Scientist: The target is the putative pre-16S rRNA nuclease from Bacillota: MRIMGLDYGTKTVGVAISDALGLTAQGIETIQRKEENKLRRTLARIEELVSEYEVEKIVLGFPKHMNNDIGERAEKSLEFRDMLARRTGLEVIMWDERLTTVEAERTLIESNVRRENRKKYIDKIAAIFILQGYLDSVYLQRQTGQGK

The starting nanobody, numbered sequentially rather than by an antibody scheme, is: QVQLVESGGGLVQPGGSLRLSCAASGFTSPGQILFTMGWFRQAPGQGLEAVAAIRLIRDFIYYADSVKGRFTISRDNSKNTLYLQMNSLRAEDTAVYYCAAFFIFLDEDEPDEWYWGQGTLVTVSS

Computed backbone of the complex, before any changes:
Amino acid sequence: MRIMGLDYGTKTVGVAISDALGLTAQGIETIQRKEENKLRRTLARIEELVSEYEVEKIVLGFPKHMNNDIGERAEKSLEFRDMLARRTGLEVIMWDERLTTVEAERTLIESNVRRENRKKYIDKIAAIFILQGYLDSVYLQRQTGQGK
Amino acid sequence: QVQLVESGGGLVQPGGSLRLSCAASGFTSPGQILFTMGWFRQAPGQGLEAVAAIRLIRDFIYYADSVKGRFTISRDNSKNTLYLQMNSLRAEDTAVYYCAAFFIFLDEDEPDEWYWGQGTLVTVSS
């Protein structure tokens, strides 16, 4: 089973795909678009990747921070989820980016990345961390599922 | 350069124990993130199998079903040595064991990749 992780941004979508064992999320590409609302080519590219890698599930990052722009971004992410589900026929799971962003930032700090560069690098690796967080949670659930 | 050196392999009887060690060095570039360390093995005529892995960003540990409950992965507080404690060894655990480290490269000139040690042989035989 291959799982795709997506970081839906204003003019980009970051793409990561799991290995066959579900151990490692690997960055595949960042899909660019010229305008925020011009999604046709972006969705077509995602469908190509779903077919090429035989993806069976999609995990989509979900922004939850409270400020003026976050409410609008959350709504757009849910619209994107609905488009993905219609176009691919796959289950699309929303994954809270707040936990992923915290883990990514902690990783950068522990790797001695300078404070001024951390936000730039978090944006570059966001899809990887979204998918990896999901994969790790699924493994942990299977590890305890019989006892709970 | 990243270097991983395994030790602790050898010949042991079924039901015995071994402890593998992996000395890791060369983690010097600020554009490199050490994301996962793990142990892989390859039995004669077989492909590589992931045995156990530890995520460095949190307390996440993976074990293959074939070793769960018998093997324990751990890491030194100094973050430079990875261990695999192997208990209740079976003949099917016979393989070359590799230490591996997975890096995310923040600069786009470098692909994300695994770095591999040279391997240490474990033989479980009567």

All structures and binding changes here are computed, not measured.

How does binder mutation R55Y rate?

Colleague: Very harmful, most likely. In CDR2, R55 forms a salt bridge with target D136, hydrogen-bonds to the L23 backbone and lies against Q132. Tyrosine cannot supply that charge, which may be why the variant has no reliable pose.

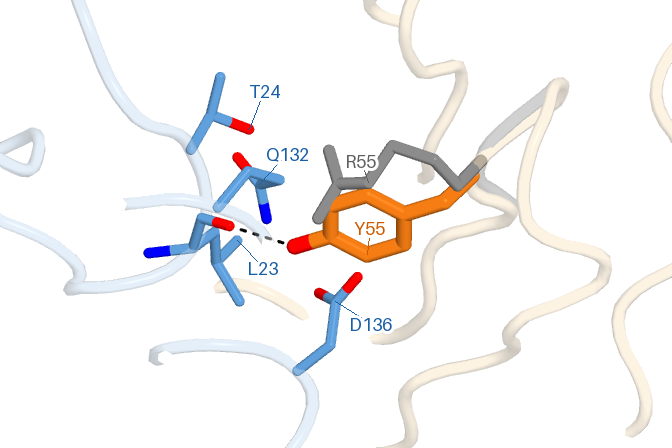
R55Y is shown with the old side chain gray, the new one orange, and target L23, T24, Q132 and D136 blue. Throughout, dashed lines are the polar contacts of just the one model drawn; a bond that most other predictions lack is treated as absent in the text.

Scientist: Quick check on R58D+Y62V: gain, loss or wash?

Colleague: A large predicted loss. In CDR2, aspartate gives up the salt bridge to target E103, while the smaller valine keeps target Y139 but no longer reaches L23. Binder R55 also loses its backbone bond. Either mutation could be responsible.

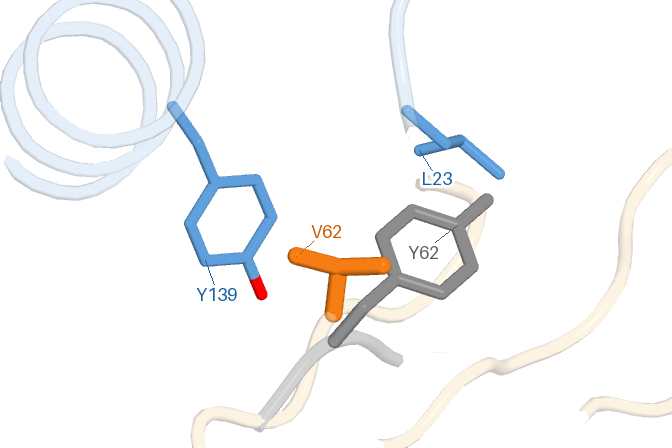
Y62V is shown with target L23 and Y139.

Scientist: Does the nanobody bind better with F35R?

Colleague: No, it is predicted to bind worse. This CDR1 phenylalanine rests against target F129 and Q132. Arginine keeps F129 and hydrogen-bonds to Q132, but binder R55 loses its bond to target L23 while gaining a salt bridge to E103. The new polar contacts apparently cannot replace the ring.

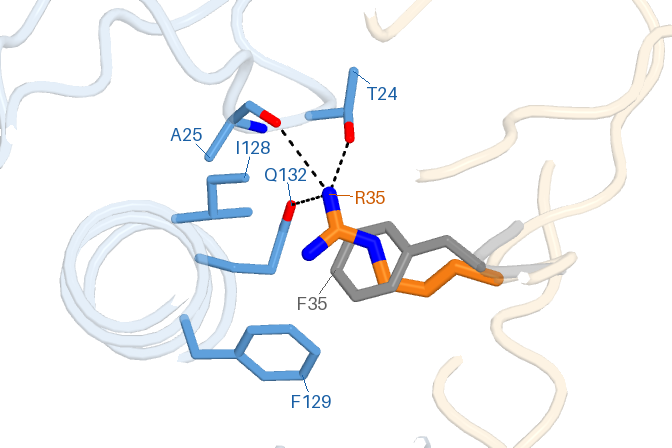
F35R is shown with target I128, F129 and Q132.

Scientist: How would you rate F60N+I104Y?

Colleague: Strongly harmful, by prediction. F60 in CDR2 covers target D136, Y139 and L140, and I104 in CDR3 meets target F129. With one made polar and the other bulkier, no dependable pose emerges, so the cause stays unresolved.

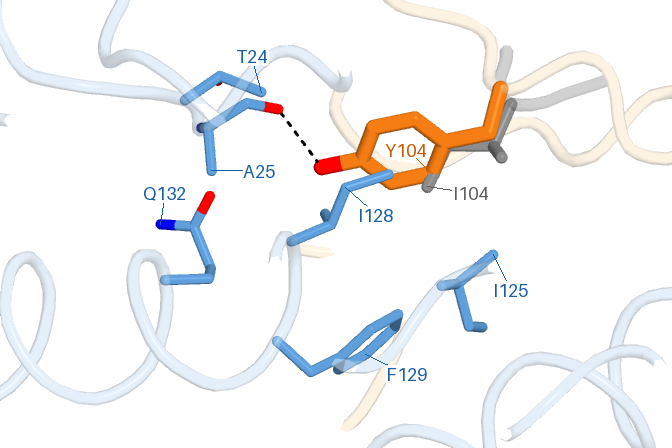
I104Y is shown with target I125, I128 and F129.

Scientist: Is I33S+F60Y a gain, a loss or a wash?

Colleague: A large computed loss. Serine shortens the CDR1 side chain that touches target T107, and tyrosine adds a hydroxyl to the ring beside target Y139 and L140. The binder cannot be placed with confidence, leaving no new contacts to interpret.

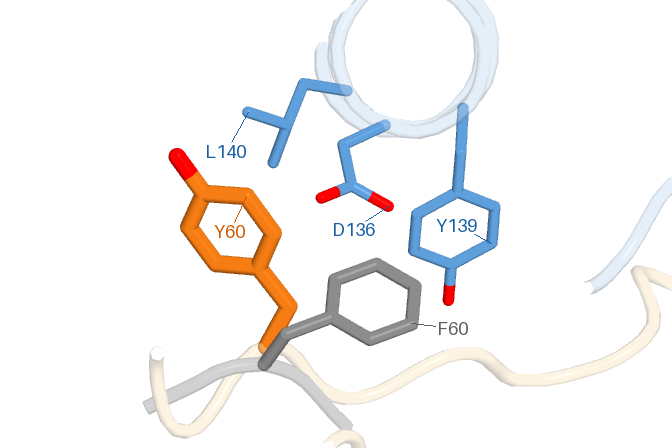
F60Y is shown with target D136, Y139 and L140.

Scientist: Does I57L+Y62F improve binding?

Colleague: No, the prediction is about the same, so the starting design remains our template. In CDR2, leucine keeps target T107 and trades F129 for E110. Phenylalanine retains target L23 and Y139, suggesting that the hydroxyl at 62 is dispensable.

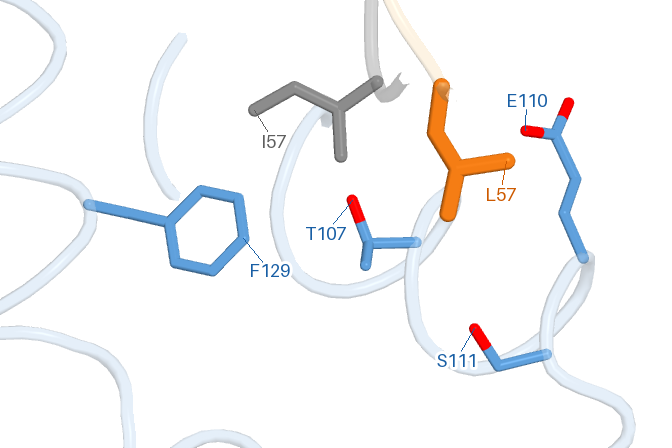
I57L is shown with target T107, E110 and F129.

Scientist: What is the verdict on F60H?

Colleague: Harmful, most likely. Histidine still meets target D136 but loses Y139 and L140. A smaller, more polar ring seems a poorer cover for this hydrophobic part of the helix.

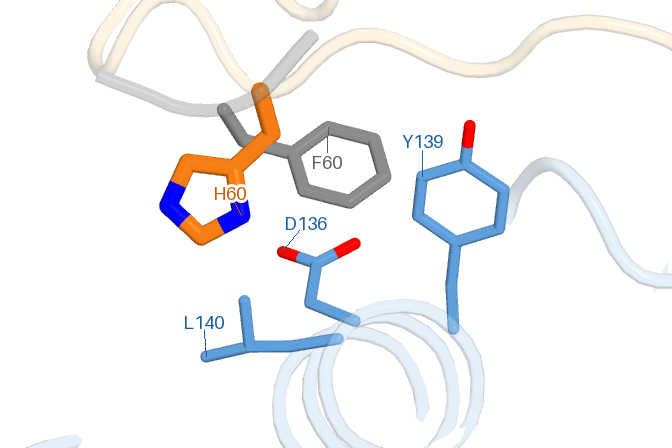
F60H is shown with target D136, Y139 and L140.

Scientist: Gain, loss or wash for I57N+P111Y?

Colleague: A predicted gain, and this becomes the template. Asparagine replaces nonpolar contact with target T107 and F129 by a hydrogen bond to T107. At CDR3 position 111, neither proline nor tyrosine holds a consistent contact in this comparison. The new bond may help, but the mutations' effects are not separated.

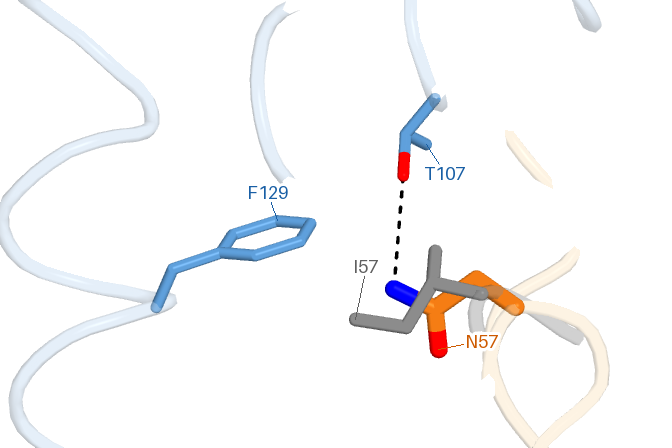
I57N is shown with target T107 and F129.

Scientist: Does that template bind better with D112T?

Colleague: Yes, better in the model, and the mutation is kept. Both CDR3 residues touch target Q26 and hydrogen-bond to the G27 backbone, so local contacts don't explain it. Elsewhere, binder Y111 gains target G27 and E29, and binder I104 gains F129, though binder R55 loses a bond to T24. The loop may settle more favorably.

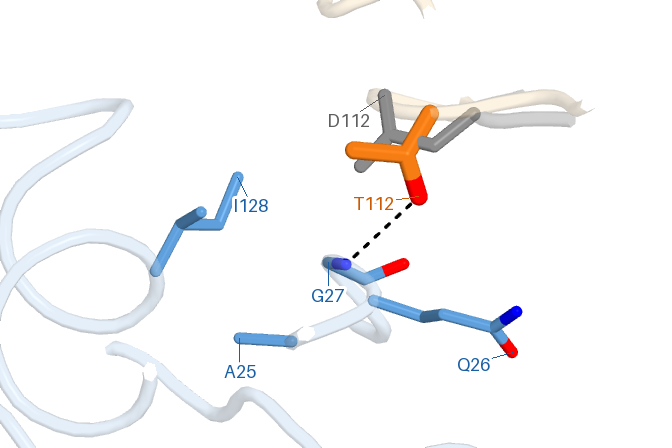
D112T is shown with target Q26 and G27.

Scientist: Rate the reversion Y111P.

Colleague: Harmful, by prediction, so tyrosine stays. In this template it lies along target G27, E29, K124 and I128 and hydrogen-bonds to T30. Proline only grazes G27, and binder N57 loses a bond to target E103. This single change supports a contribution from Y111, plausibly through its broad ring and hydroxyl.

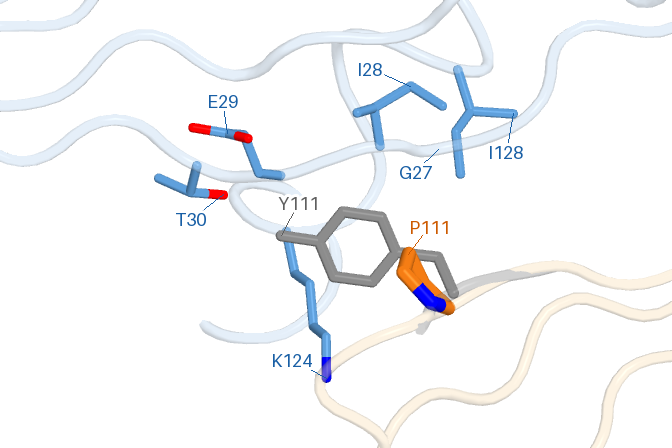
Y111P is shown with target G27, E29, T30, K124 and I128.

Scientist: Quick check on D107S+E110K: gain, loss or wash?

Colleague: A computed gain, and both CDR3 mutations join the template. Serine gives up a hydrogen bond to target Y121 and only brushes Y121 and K124. Binder K110 makes a backbone hydrogen bond to target K124, where glutamate had no stable contact. Binder F105 also bonds to K124 through its backbone, and binder I104 and L106 reach target I125. Removing two acids may ease repulsion within this acidic loop and let it fit closer.

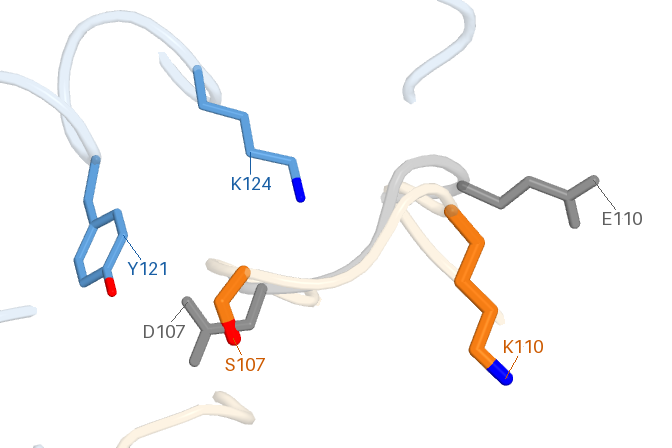
D107S+E110K is shown with target Y121 and K124.

Scientist: Is binding better with A53I+Y111V?

Colleague: No, it is expected to be worse. CDR2 position 53 touches target L23 either way. Valine keeps only target G27, losing I28, E29, K124 and the bonds to T30, and binder K110 lets go of K124. That fits a need for tyrosine's reach, although A53I may contribute.

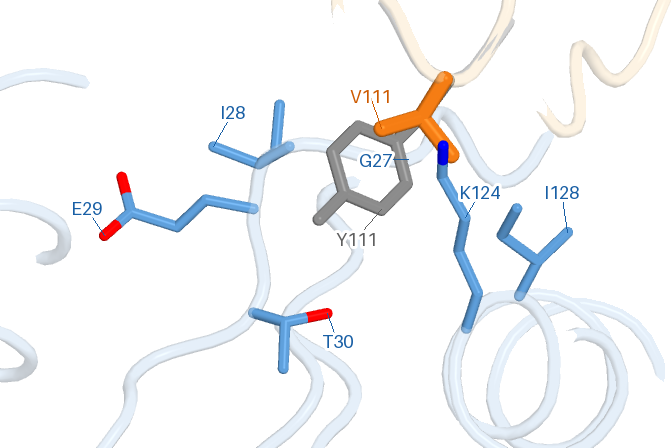
Y111V is shown with target G27, I28, E29, T30 and K124.

Scientist: How does P30A+F102V rate?

Colleague: Neutral, most likely, and the template is unchanged. In CDR1, alanine loses only glancing contact with target S111 and V113. In CDR3, valine keeps target T24 but loses Q26. Binder F35 picks up target T24 and I128, and binder F40 picks up L21, perhaps compensating.

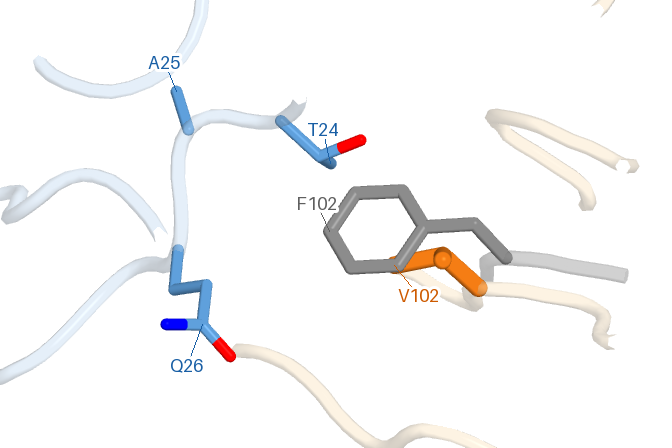
F102V is shown with target T24, A25 and Q26.

Scientist: Is R55V+F60L a gain, a loss or a wash?

Colleague: A large predicted loss. Leucine preserves phenylalanine's contacts with target D136, Y139 and L140, whereas valine loses arginine's salt bridge, backbone bond and packing. That points toward position 55, consistent with R55Y, without proving leucine harmless.

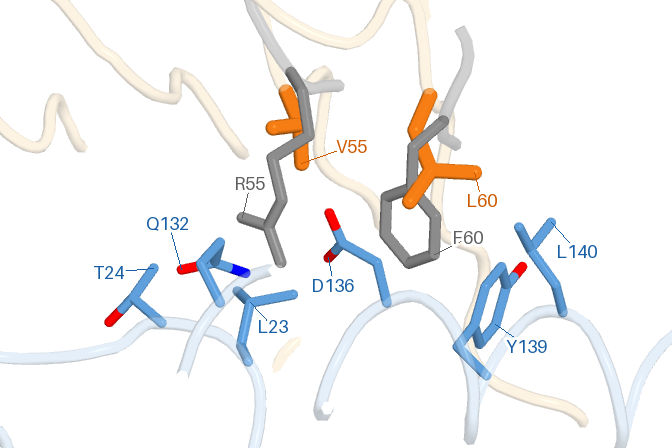
R55V+F60L is shown with target L23, Q132, D136, Y139 and L140.

Scientist: Does N57L+K110E bind better?

Colleague: No, far worse by prediction. Leucine touches target T107 and E110 but loses the hydrogen bonds to E103, R106 and T107. The new glutamate bonds to target T30 and still touches K124, yet the backbone bonds from binder 105 and 110 to K124 vanish, as does packing by binder I104 and L106 against I125. Both loops lose contacts, so neither mutation takes sole blame.

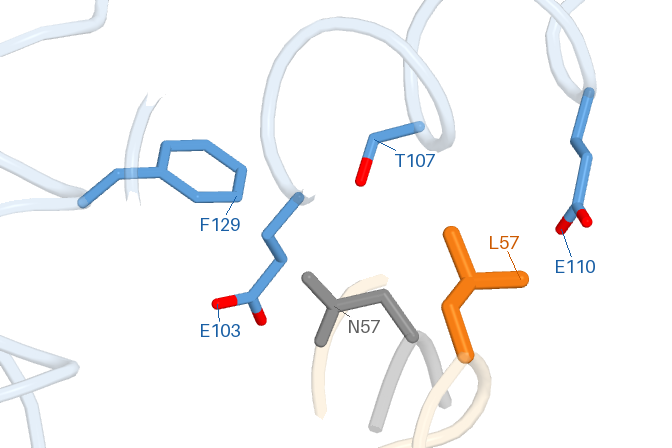
N57L is shown with target E103, T107 and E110.

Scientist: How would you rate I104P+E108R?

Colleague: Very harmful, most likely. Binder I104 nestles among target I125, I128 and F129. Proline keeps only I128 of these, adding a backbone bond with target G27. Arginine loses the backbone bond from CDR3 position 108 to target K124. The pose shifts too, possibly because proline reshapes the loop.

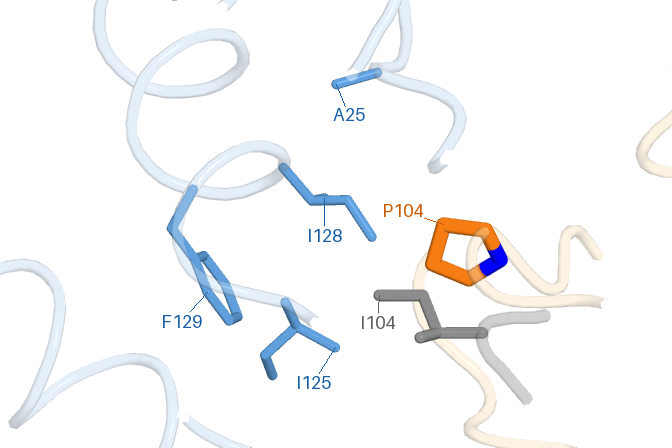
I104P is shown with target I125, I128 and F129.

Scientist: Gain, loss or wash for I33T+F35L?

Colleague: A modelled loss. Threonine keeps target T107 and adds S111, while leucine keeps target F129 but loses Q132. Binder F105 and K110 also lose their bonds to target K124. As with F35R, the missing ring may matter, though it isn't isolated here.

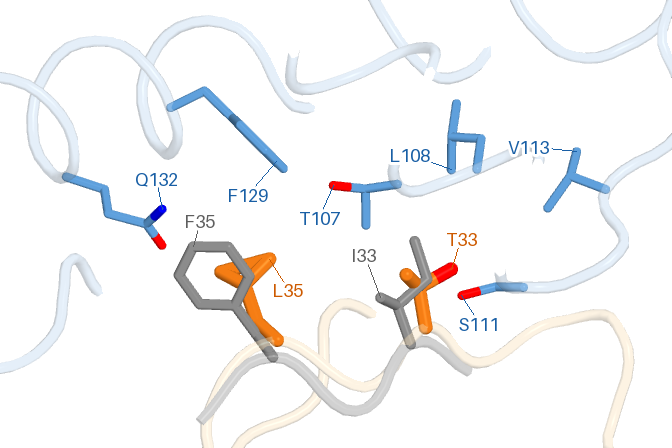
I33T+F35L is shown with target T107, S111, F129 and Q132.

Scientist: Which design comes out best overall?

Colleague: The one carrying I57N+D107S+E110K+P111Y+D112T, predicted to bind far better than the start, with a confidently modelled interface: QVQLVESGGGLVQPGGSLRLSCAASGFTSPGQILFTMGWFRQAPGQGLEAVAAIRLNRDFIYYADSVKGRFTISRDNSKNTLYLQMNSLRAEDTAVYYCAAFFIFLSEDKYTEWYWGQGTLVTVSS

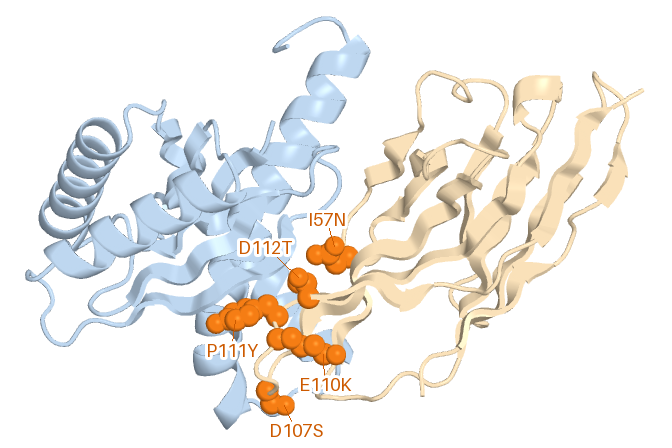
The final complex is shown with the target pale blue, the binder pale orange and the mutated side chains as orange spheres.

Scientist: So what does this target want from a binder?

Colleague: In CDR2, the predictions favor arginine at 55, bridging target D136 and the L23 backbone, and phenylalanine at 60 over target Y139 and L140. Paired mutations more tentatively support a hydrogen-bonding asparagine at 57, arginine at 58 near target E103, and an aromatic ring at 62. In CDR1, they favor phenylalanine at 35 against target F129 and Q132.

In CDR3, they favor tyrosine at 111 and threonine at 112 along the target strand from Q26 to T30. The best model also has aliphatic side chains at 104 and 106 around target I125, and a less acidic loop whose backbone bonds to target K124.

They argue against replacing binder R55 or F35, putting polar residues at 60, shrinking 111, or disturbing that CDR3 backbone. An added hydrogen bond or salt bridge is no assurance of better predicted binding when established contacts are lost with it.